# Mutating a minibinder against a bacterial GTPase

The target was a bacterial GTPase.

Target sequence: MSFRTHLESVVNQVEGALACSVMGFDGISVDTFQKDESAELDLNGAWVEYANLLTQLRNAAETLKTGTVSEVSVNSEKVLTVMRLVSPDYFLVLALHADGNFGKGRYVLRVTAPKVRAEL

Starting binder: DEDEEEEIYAEHLKVVLALAELFEKKGGKIIEITSYDEYPFEDGTRYIEFEVEFEDLDIIVVFEEDDD

In silico complex, binder last:
Amino acid sequence: MSFRTHLESVVNQVEGALACSVMGFDGISVDTFQKDESAELDLNGAWVEYANLLTQLRNAAETLKTGTVSEVSVNSEKVLTVMRLVSPDYFLVLALHADGNFGKGRYVLRVTAPKVRAEL
Amino acid sequence: DEDEEEEIYAEHLKVVLALAELFEKKGGKIIEITSYDEYPFEDGTRYIEFEVEFEDLDIIVVFEEDDD
């Protein structure tokens, strides 16, 4: 199982990336790669709240039959957070600096998601 | 006057409004909701995107449809 390699690749490819994680919808991280320079940031606390948000959005989408919610981003003053569905049970989360490359972050997560899913 | 556009977003908007209700319970306030619909990839994947602007943050929700 090589999640760490994929997570590290995401963080290294995206300008401004702070951390990338594979998480369950219960808010529990399977694996996380975080840059040393971002070690002081408490990203996990925010990600637990975002996992709850994503769960509720997915449940609403199922009830209303709107199709799959594939990506949710929460962008605040200092941190951009991109979450991409990997499987029914897991998603990728990528945190970036506010001036990081948001568009590339979204793209790299999209192409990385099937690689991570293959390792589950 | 685009009735087709209104119909396409009605169900997706309900999901986004459920999000808004959750954030209002936590003290958040919606300022604006915008939407965008396109086929950004050659594989035919359709994206419907909503950007929800709150007072202190923006949330973007993307719905994907595999429309063969």

Every structure and outcome here came from computer prediction, with nothing measured in a lab.

## Round 1: L22I+D58T+I59L

Placed in the starting design, L22I+D58T+I59L shifted predicted binding favorably. On the binder's first helix, position 22 traded target Q56 for L53, a greasier partner, while binder F23 picked up target V74. On the third strand, T58 kept the backbone hydrogen bond to target N75, and L59 still lay against V74. No single mutation could be credited, and all three entered the running best.

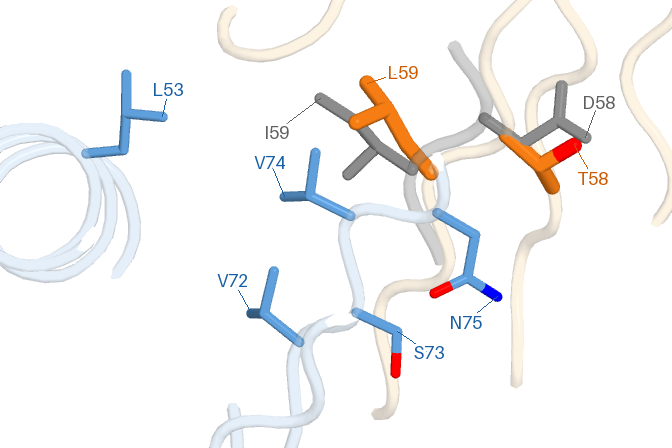
D58T and I59L near target V74 and N75, with old side chains gray, new ones orange and target residues blue. The close-ups each come from a single predicted structure, whose polar contacts are dashed; the text goes by what most predictions agree on, which may be fewer bonds.

## Round 2: L19Y+T58S

In this binder, L19Y+T58S sharply reduced predicted binding. Helix position 19 still touched target L53 and L57, and S58 kept its backbone bond, but binder L57 and L59 lost target V74. A bulky, polar-tipped tyrosine may have fitted poorly among the leucines, or serine may have supported the strand less well.

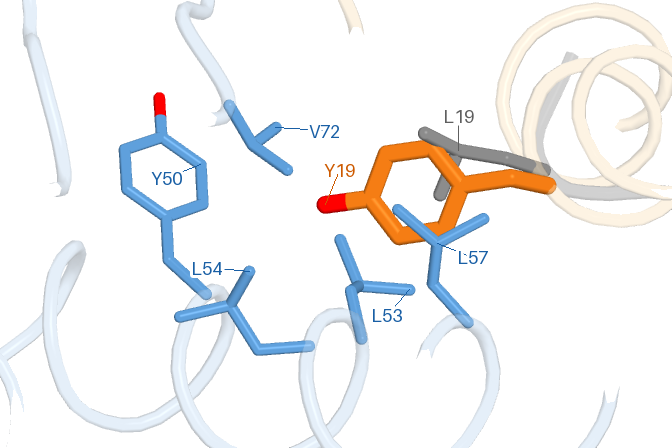
L19Y with target Y50, L53, L54, L57 and V72.

## Round 3: H12Q+Y47H+D56G

The H12Q+Y47H+D56G form was predicted to grip the target far less tightly. Helix residue H12 had hydrogen-bonded to target T66's backbone, Y47 on the second strand had grazed target R110, and loop residue D56 had sat by target E77. None of the replacements held a lasting contact, and removing the like-charge pairing with E77 did not rescue the combination.

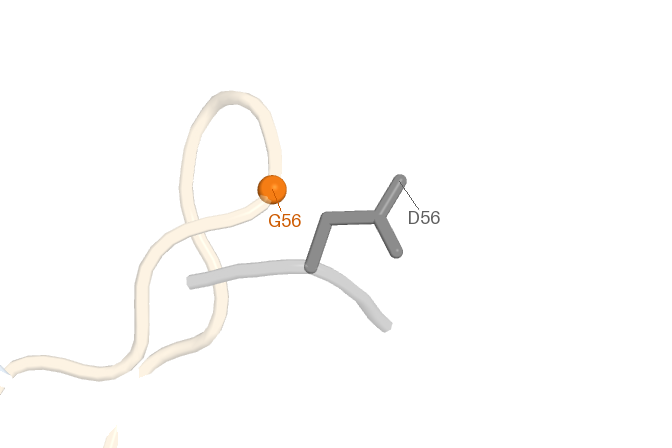
D56G, with the old binder laid onto the new pose and no target residue close enough to draw.

## Round 4: H12Q

H12Q alone was flagged as making little difference to predicted affinity. Glutamine, also a hydrogen-bond donor, reproduced histidine's bond to target T66 and rested against the same residue. It was not kept, but the result suggested that round 3's loss involved the other mutations.

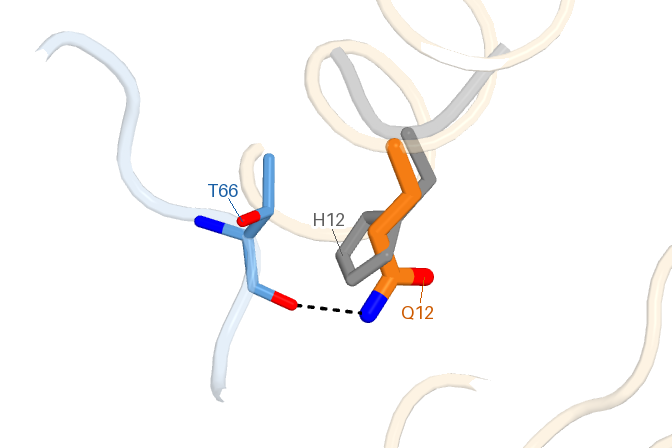
H12Q beside target T66.

## Round 5: F63V+E64Q

The computed verdict on F63V+E64Q was detrimental. At the end of the third strand, F63 had covered target T66 and V69, whereas the smaller valine met only G67. Q64 kept the backbone bond to target T68 but lost glutamate's hydrogen bond to S70 and salt bridge with R84. Either change could have been responsible.

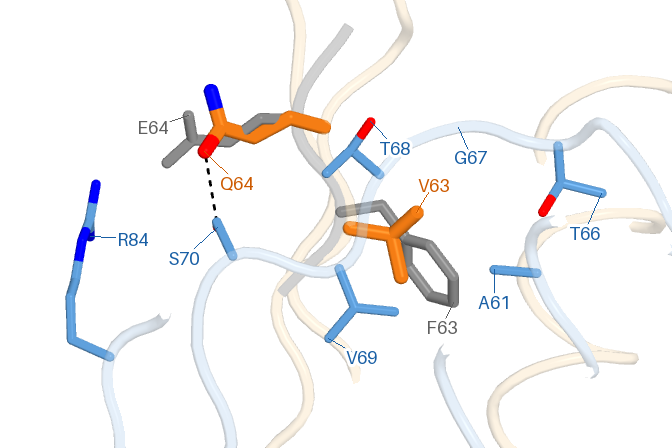
F63V and E64Q near target T66, G67, V69, S70 and R84.

## Round 6: E49I+V62Y

Added to the running best, E49I+V62Y moved predicted binding unfavorably. Isoleucine could not replace the salt bridge from binder E49, on the second strand, to target R106. Y62 retained backbone bonds to target S70 and E71 and reached R106, as did binder E38. Those gains apparently fell short, with binder I60 also losing target F102.

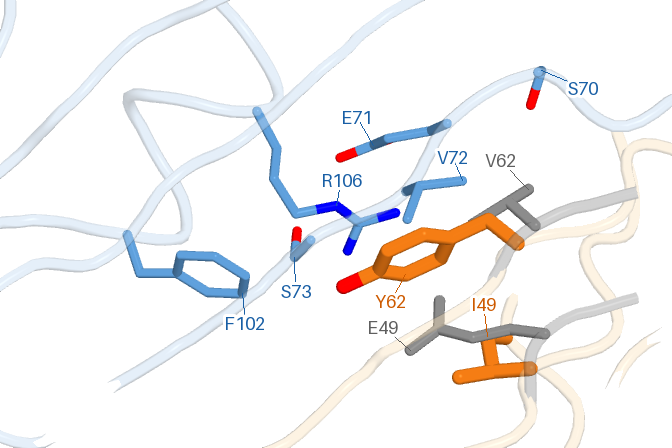
E49I and V62Y near target S70, E71, F102 and R106.

## Round 7: E11R

E11R boosted this binder's predicted binding. On the first helix, glutamate had only brushed target L64 and T66. Arginine hydrogen-bonded to the backbone of L64, at the end of a target helix, where exposed carbonyls welcome a positively charged donor. That plausibly explained the gain, and R11 joined the running best.

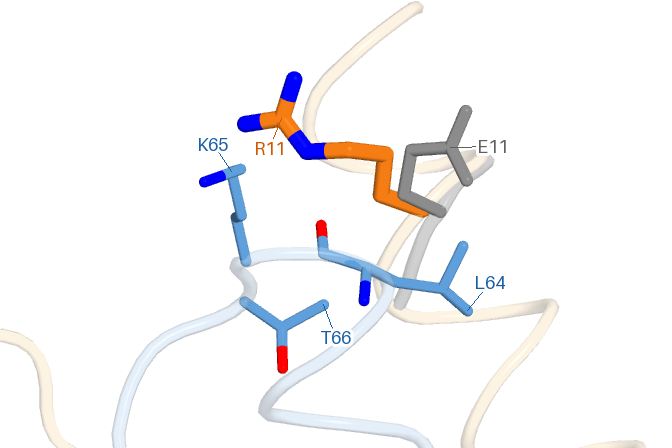
E11R beside target L64, K65 and T66.

## Round 8: D56G+D66P

With D56G+D66P, the modelled grip was much looser. Neither loop position had much target contact before or after, yet binder R11 lost its hydrogen bond, and L19 and I22 left target L53. Glycine adds backbone freedom and proline restricts it, so the effect may have come through the binder's shape.

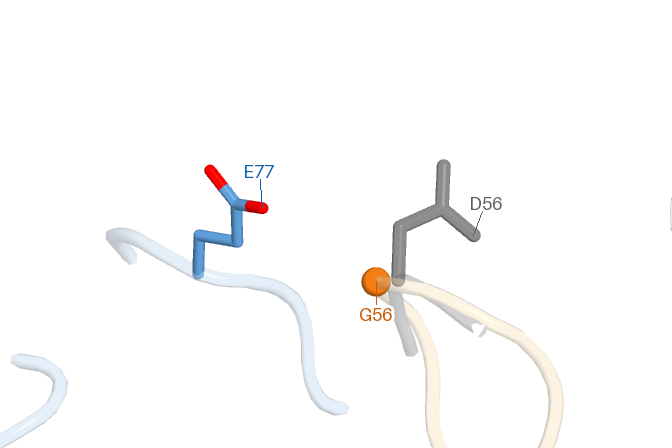
D56G near target E77.

## Round 9: F23Y+E64K

F23Y+E64K was flagged for a large predicted affinity loss. Helix residue F23 had nestled against target L53 and V74, which tyrosine only skimmed. K64 kept the backbone bond to target T68 but gave up glutamate's links to S70, R84 and R110. This round could not separate the two effects.

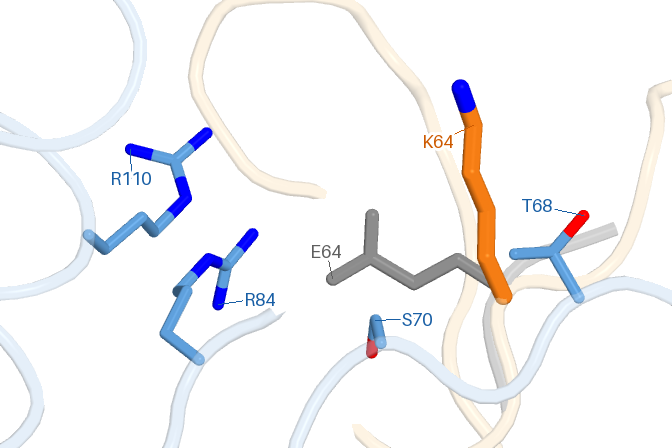
E64K near target T68, S70, R84 and R110.

## Round 10: F63S

F63S was judged strongly detrimental in the prediction. The phenyl ring had rested on target T66 and V69, while small, polar serine hardly reached the surface. Binder R11 also lost its hydrogen bond. This lone mutation suggested that position 63 needed hydrophobic bulk, consistent with round 5.

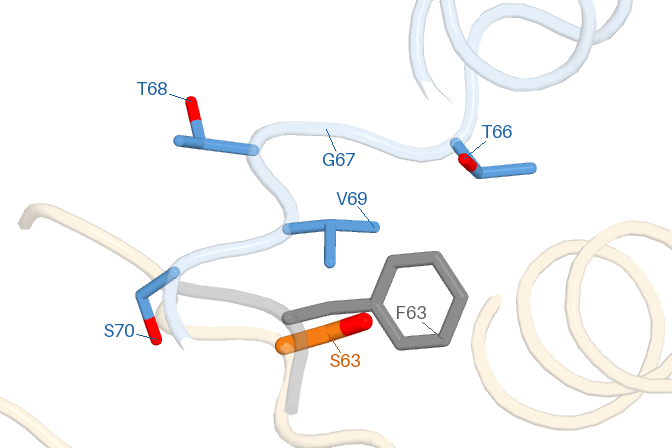
F63S beside target residues T66 through S70.

## Round 11: I60V+E64Q+E65F

In the running best, I60V+E64Q+E65F shifted predicted binding steeply downward. Binder I60 had touched target S73 and F102, E64 had paired with target arginines, and loop residue E65 had leaned on target T66. The variant could not be placed reliably on the target, so no new contacts could explain the loss.

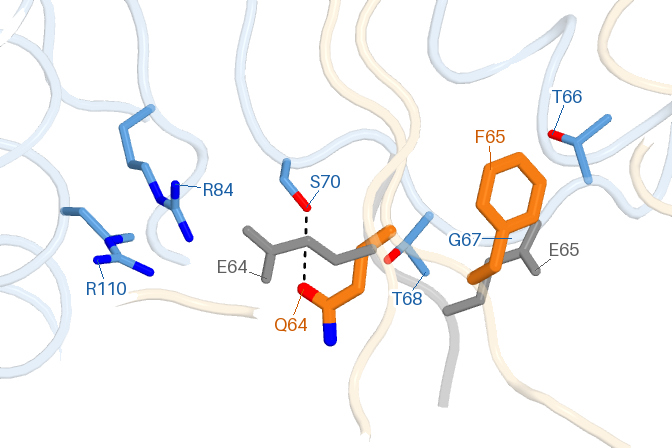
E64Q and E65F near target T66, T68, S70, R84 and R110.

## Round 12: E64K+E65L

In this binder, E64K+E65L increased predicted binding. K64 kept its backbone bond to target T68 but gave up the S70 contact and the salt bridges with R84 and R110. Position 65 went from leaning on target T66 to grazing G67. Binder H12 moved its hydrogen bond from T66 to G67, which binder F63 now touched too.

A better fit around that target loop may have outweighed the lost charge pairs, which were evidently dispensable here. Both mutations were carried forward.

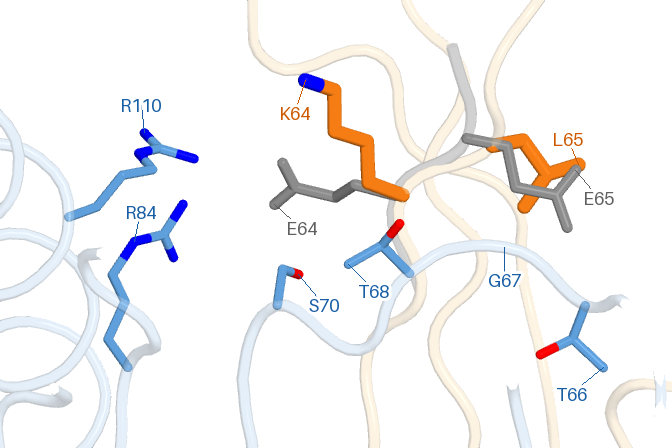
E64K and E65L near target T66, G67, T68, R84 and R110.

## Round 13: I8L+H12Q

The I8L+H12Q form was expected to hold the target much less tightly. Helix position 8 stayed off the target, while Q12 lost histidine's hold on target T66 and G67. Binder F63 lost G67 too. Since H12Q had been harmless in round 4, either I8L or the updated running best may have made the difference.

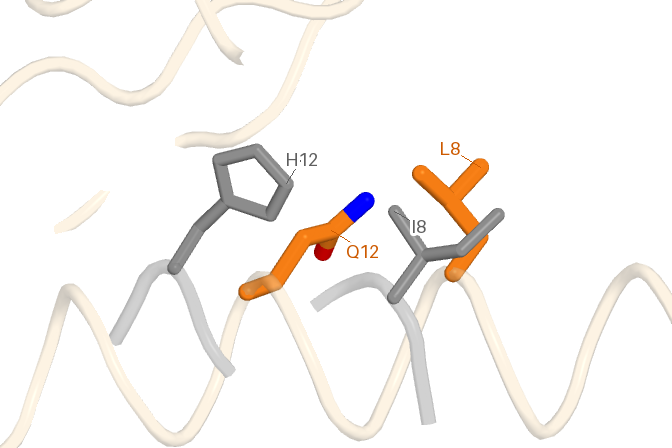
I8L and H12Q, with the old binder overlaid on the new pose and no target residue near enough to show.

## Round 14: V61L+D66P

V61L+D66P raised a flag for a major drop in predicted affinity. Binder V61, midway along the third strand, had touched target L57, and D66 had grazed target T68. No trustworthy arrangement of the complex emerged, leaving the cause unresolved.

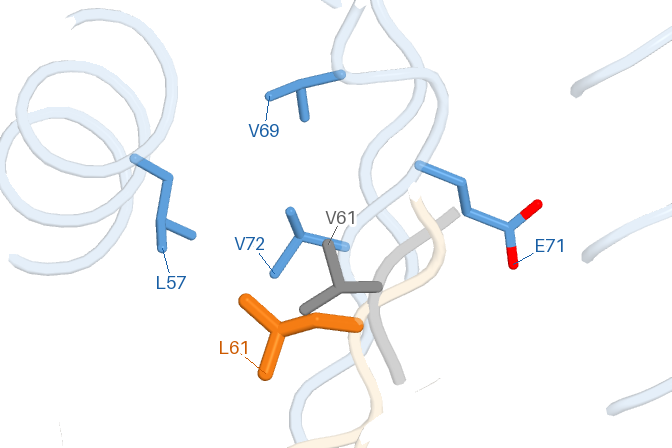
V61L near target L57, V69, E71 and V72.

## Round 15: L17K+A18L+V61L

The prediction rated L17K+A18L+V61L detrimental. On the helix, position 17 remained clear of the target, and L18 newly brushed target A60. Position 61 switched from target L57 to V69, while binder V15 lost target L57 and A61. Larger side chains may have crowded the seam between helix and strand.

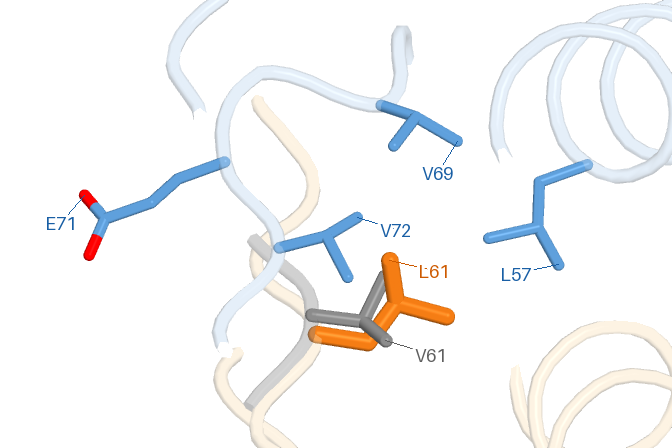
V61L among target L57, V69, E71 and V72.

## Round 16: K14A+D56G

Introduced into the running best, K14A+D56G shifted predicted binding heavily for the worse. Helix residue K14 had skimmed target L64, and D56 the target's N75 to E77 stretch. Both replacements lost touch, and the binder settled differently, with H12 leaving target T66 and G67. Such light original contacts hardly explained so large a change.

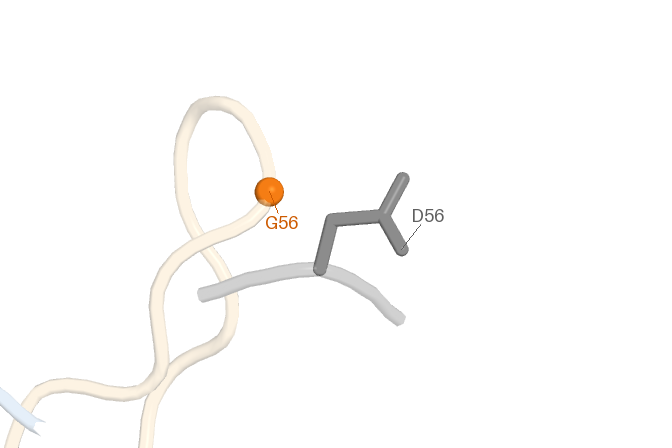
D56G, with the old binder superimposed on the new pose and no target residue within drawing range.

## Round 17: F23Y

By itself, F23Y reduced predicted binding. Tyrosine stayed against target L53 but lost V74, probably because its hydroxyl suited that nonpolar patch poorly. This suggested that F23Y had contributed to the loss in round 9.

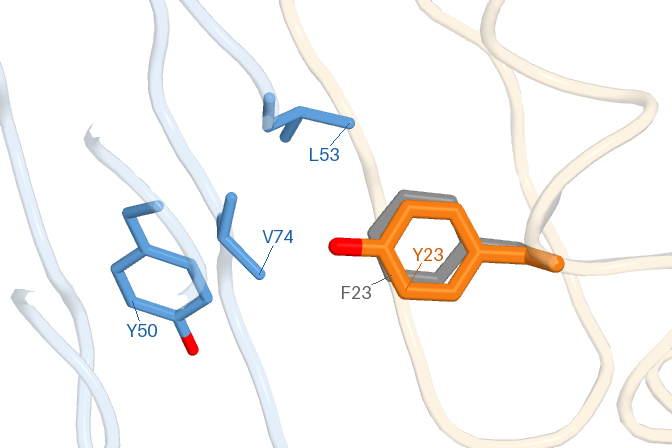
F23Y beside target Y50, L53 and V74.

## Round 18: I8L+D66P

The I8L+D66P form had a far weaker modelled grip. Position 8 again stayed clear of the target. Proline pressed against target T66 and G67, where aspartate had merely brushed T68, but the binder repositioned and H12 lost those same residues. Proline may have displaced a more useful contact, though I8L could also have contributed.

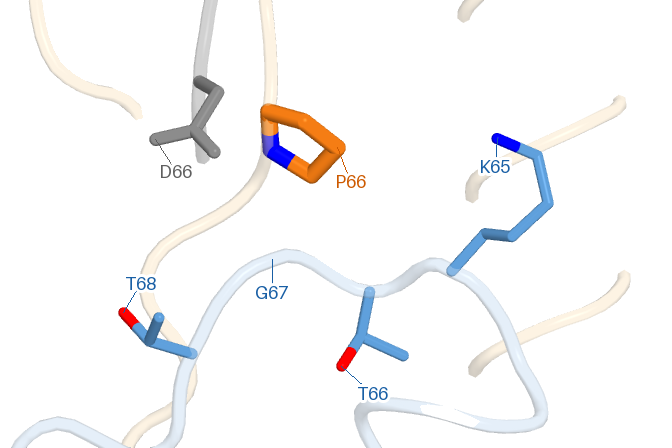
D66P near target K65, T66, G67 and T68.

## Round 19: Y9F+E51T+D56G

Y9F+E51T+D56G was flagged for a steep predicted affinity loss. Helix position 9 and strand position 51 had no stable target contact before or after, and G56 grazed the same target loop as aspartate. Binder H12 lost its bond to target G67, and V15 lost target A61. The mutated residues' own contacts did not explain this.

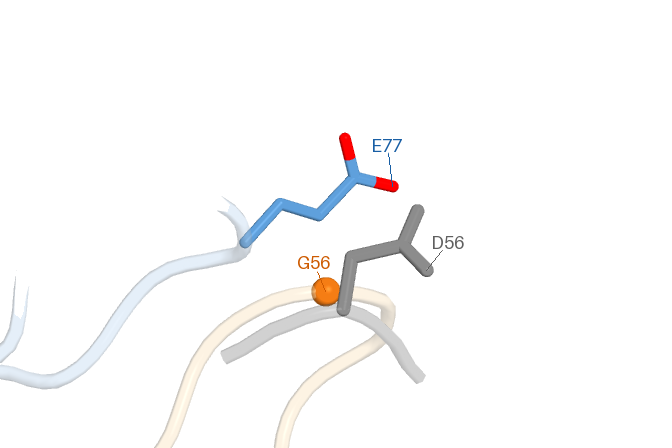
D56G beside target E77.

## What this target wants

The best design came from round 12 and combined E11R, L22I, D58T, I59L, E64K and E65L. It was predicted to bind far better than the start, with a confidently modelled interface.

Final binder: DEDEEEEIYARHLKVVLALAEIFEKKGGKIIEITSYDEYPFEDGTRYIEFEVEFEDLTLIVVFKLDDD

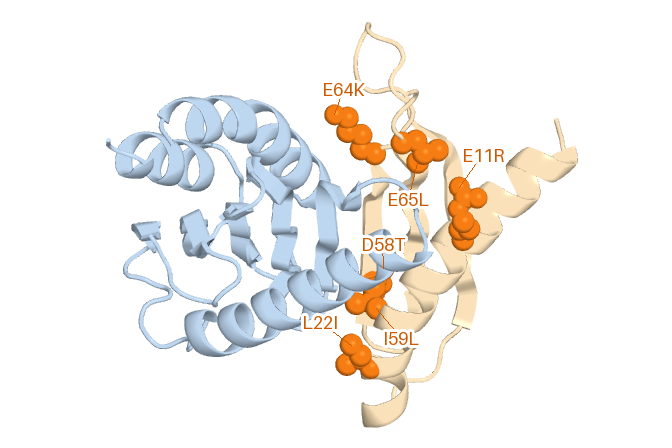
The final complex, with the target pale blue, the binder pale orange and side chains that differ from the start as orange spheres.

The predictions favored a binder strand, positions 58 to 64, pairing through its backbone with the target's T68 to N75 strand. Hydrophobic side chains accompanied that pairing: binder L59 against target V74, I60 against F102, V61 against L57, and a bulky F63 against T66, G67 and V69.

Alongside it, they favored a nonpolar helix face, with binder V15, L19, I22 and F23 covering target L53, L57, A60, A61, L64 and V74. Hydrogen-bond donors suited binder positions 11 and 12, near the target's L64 to G67 backbone, although R11's bond was not among the final design's firm contacts. Binder E49 kept its salt bridge with target R106, while the acid at binder position 64 was expendable alongside E65L.

The clearest changes to avoid were F63S and F23Y, each unfavorable in the predictions on its own. Every variant containing D56G, D66P, I8L, V61L or E64Q also fared worse, as did the one with L19Y, but these always came with other mutations and so remained only suspects.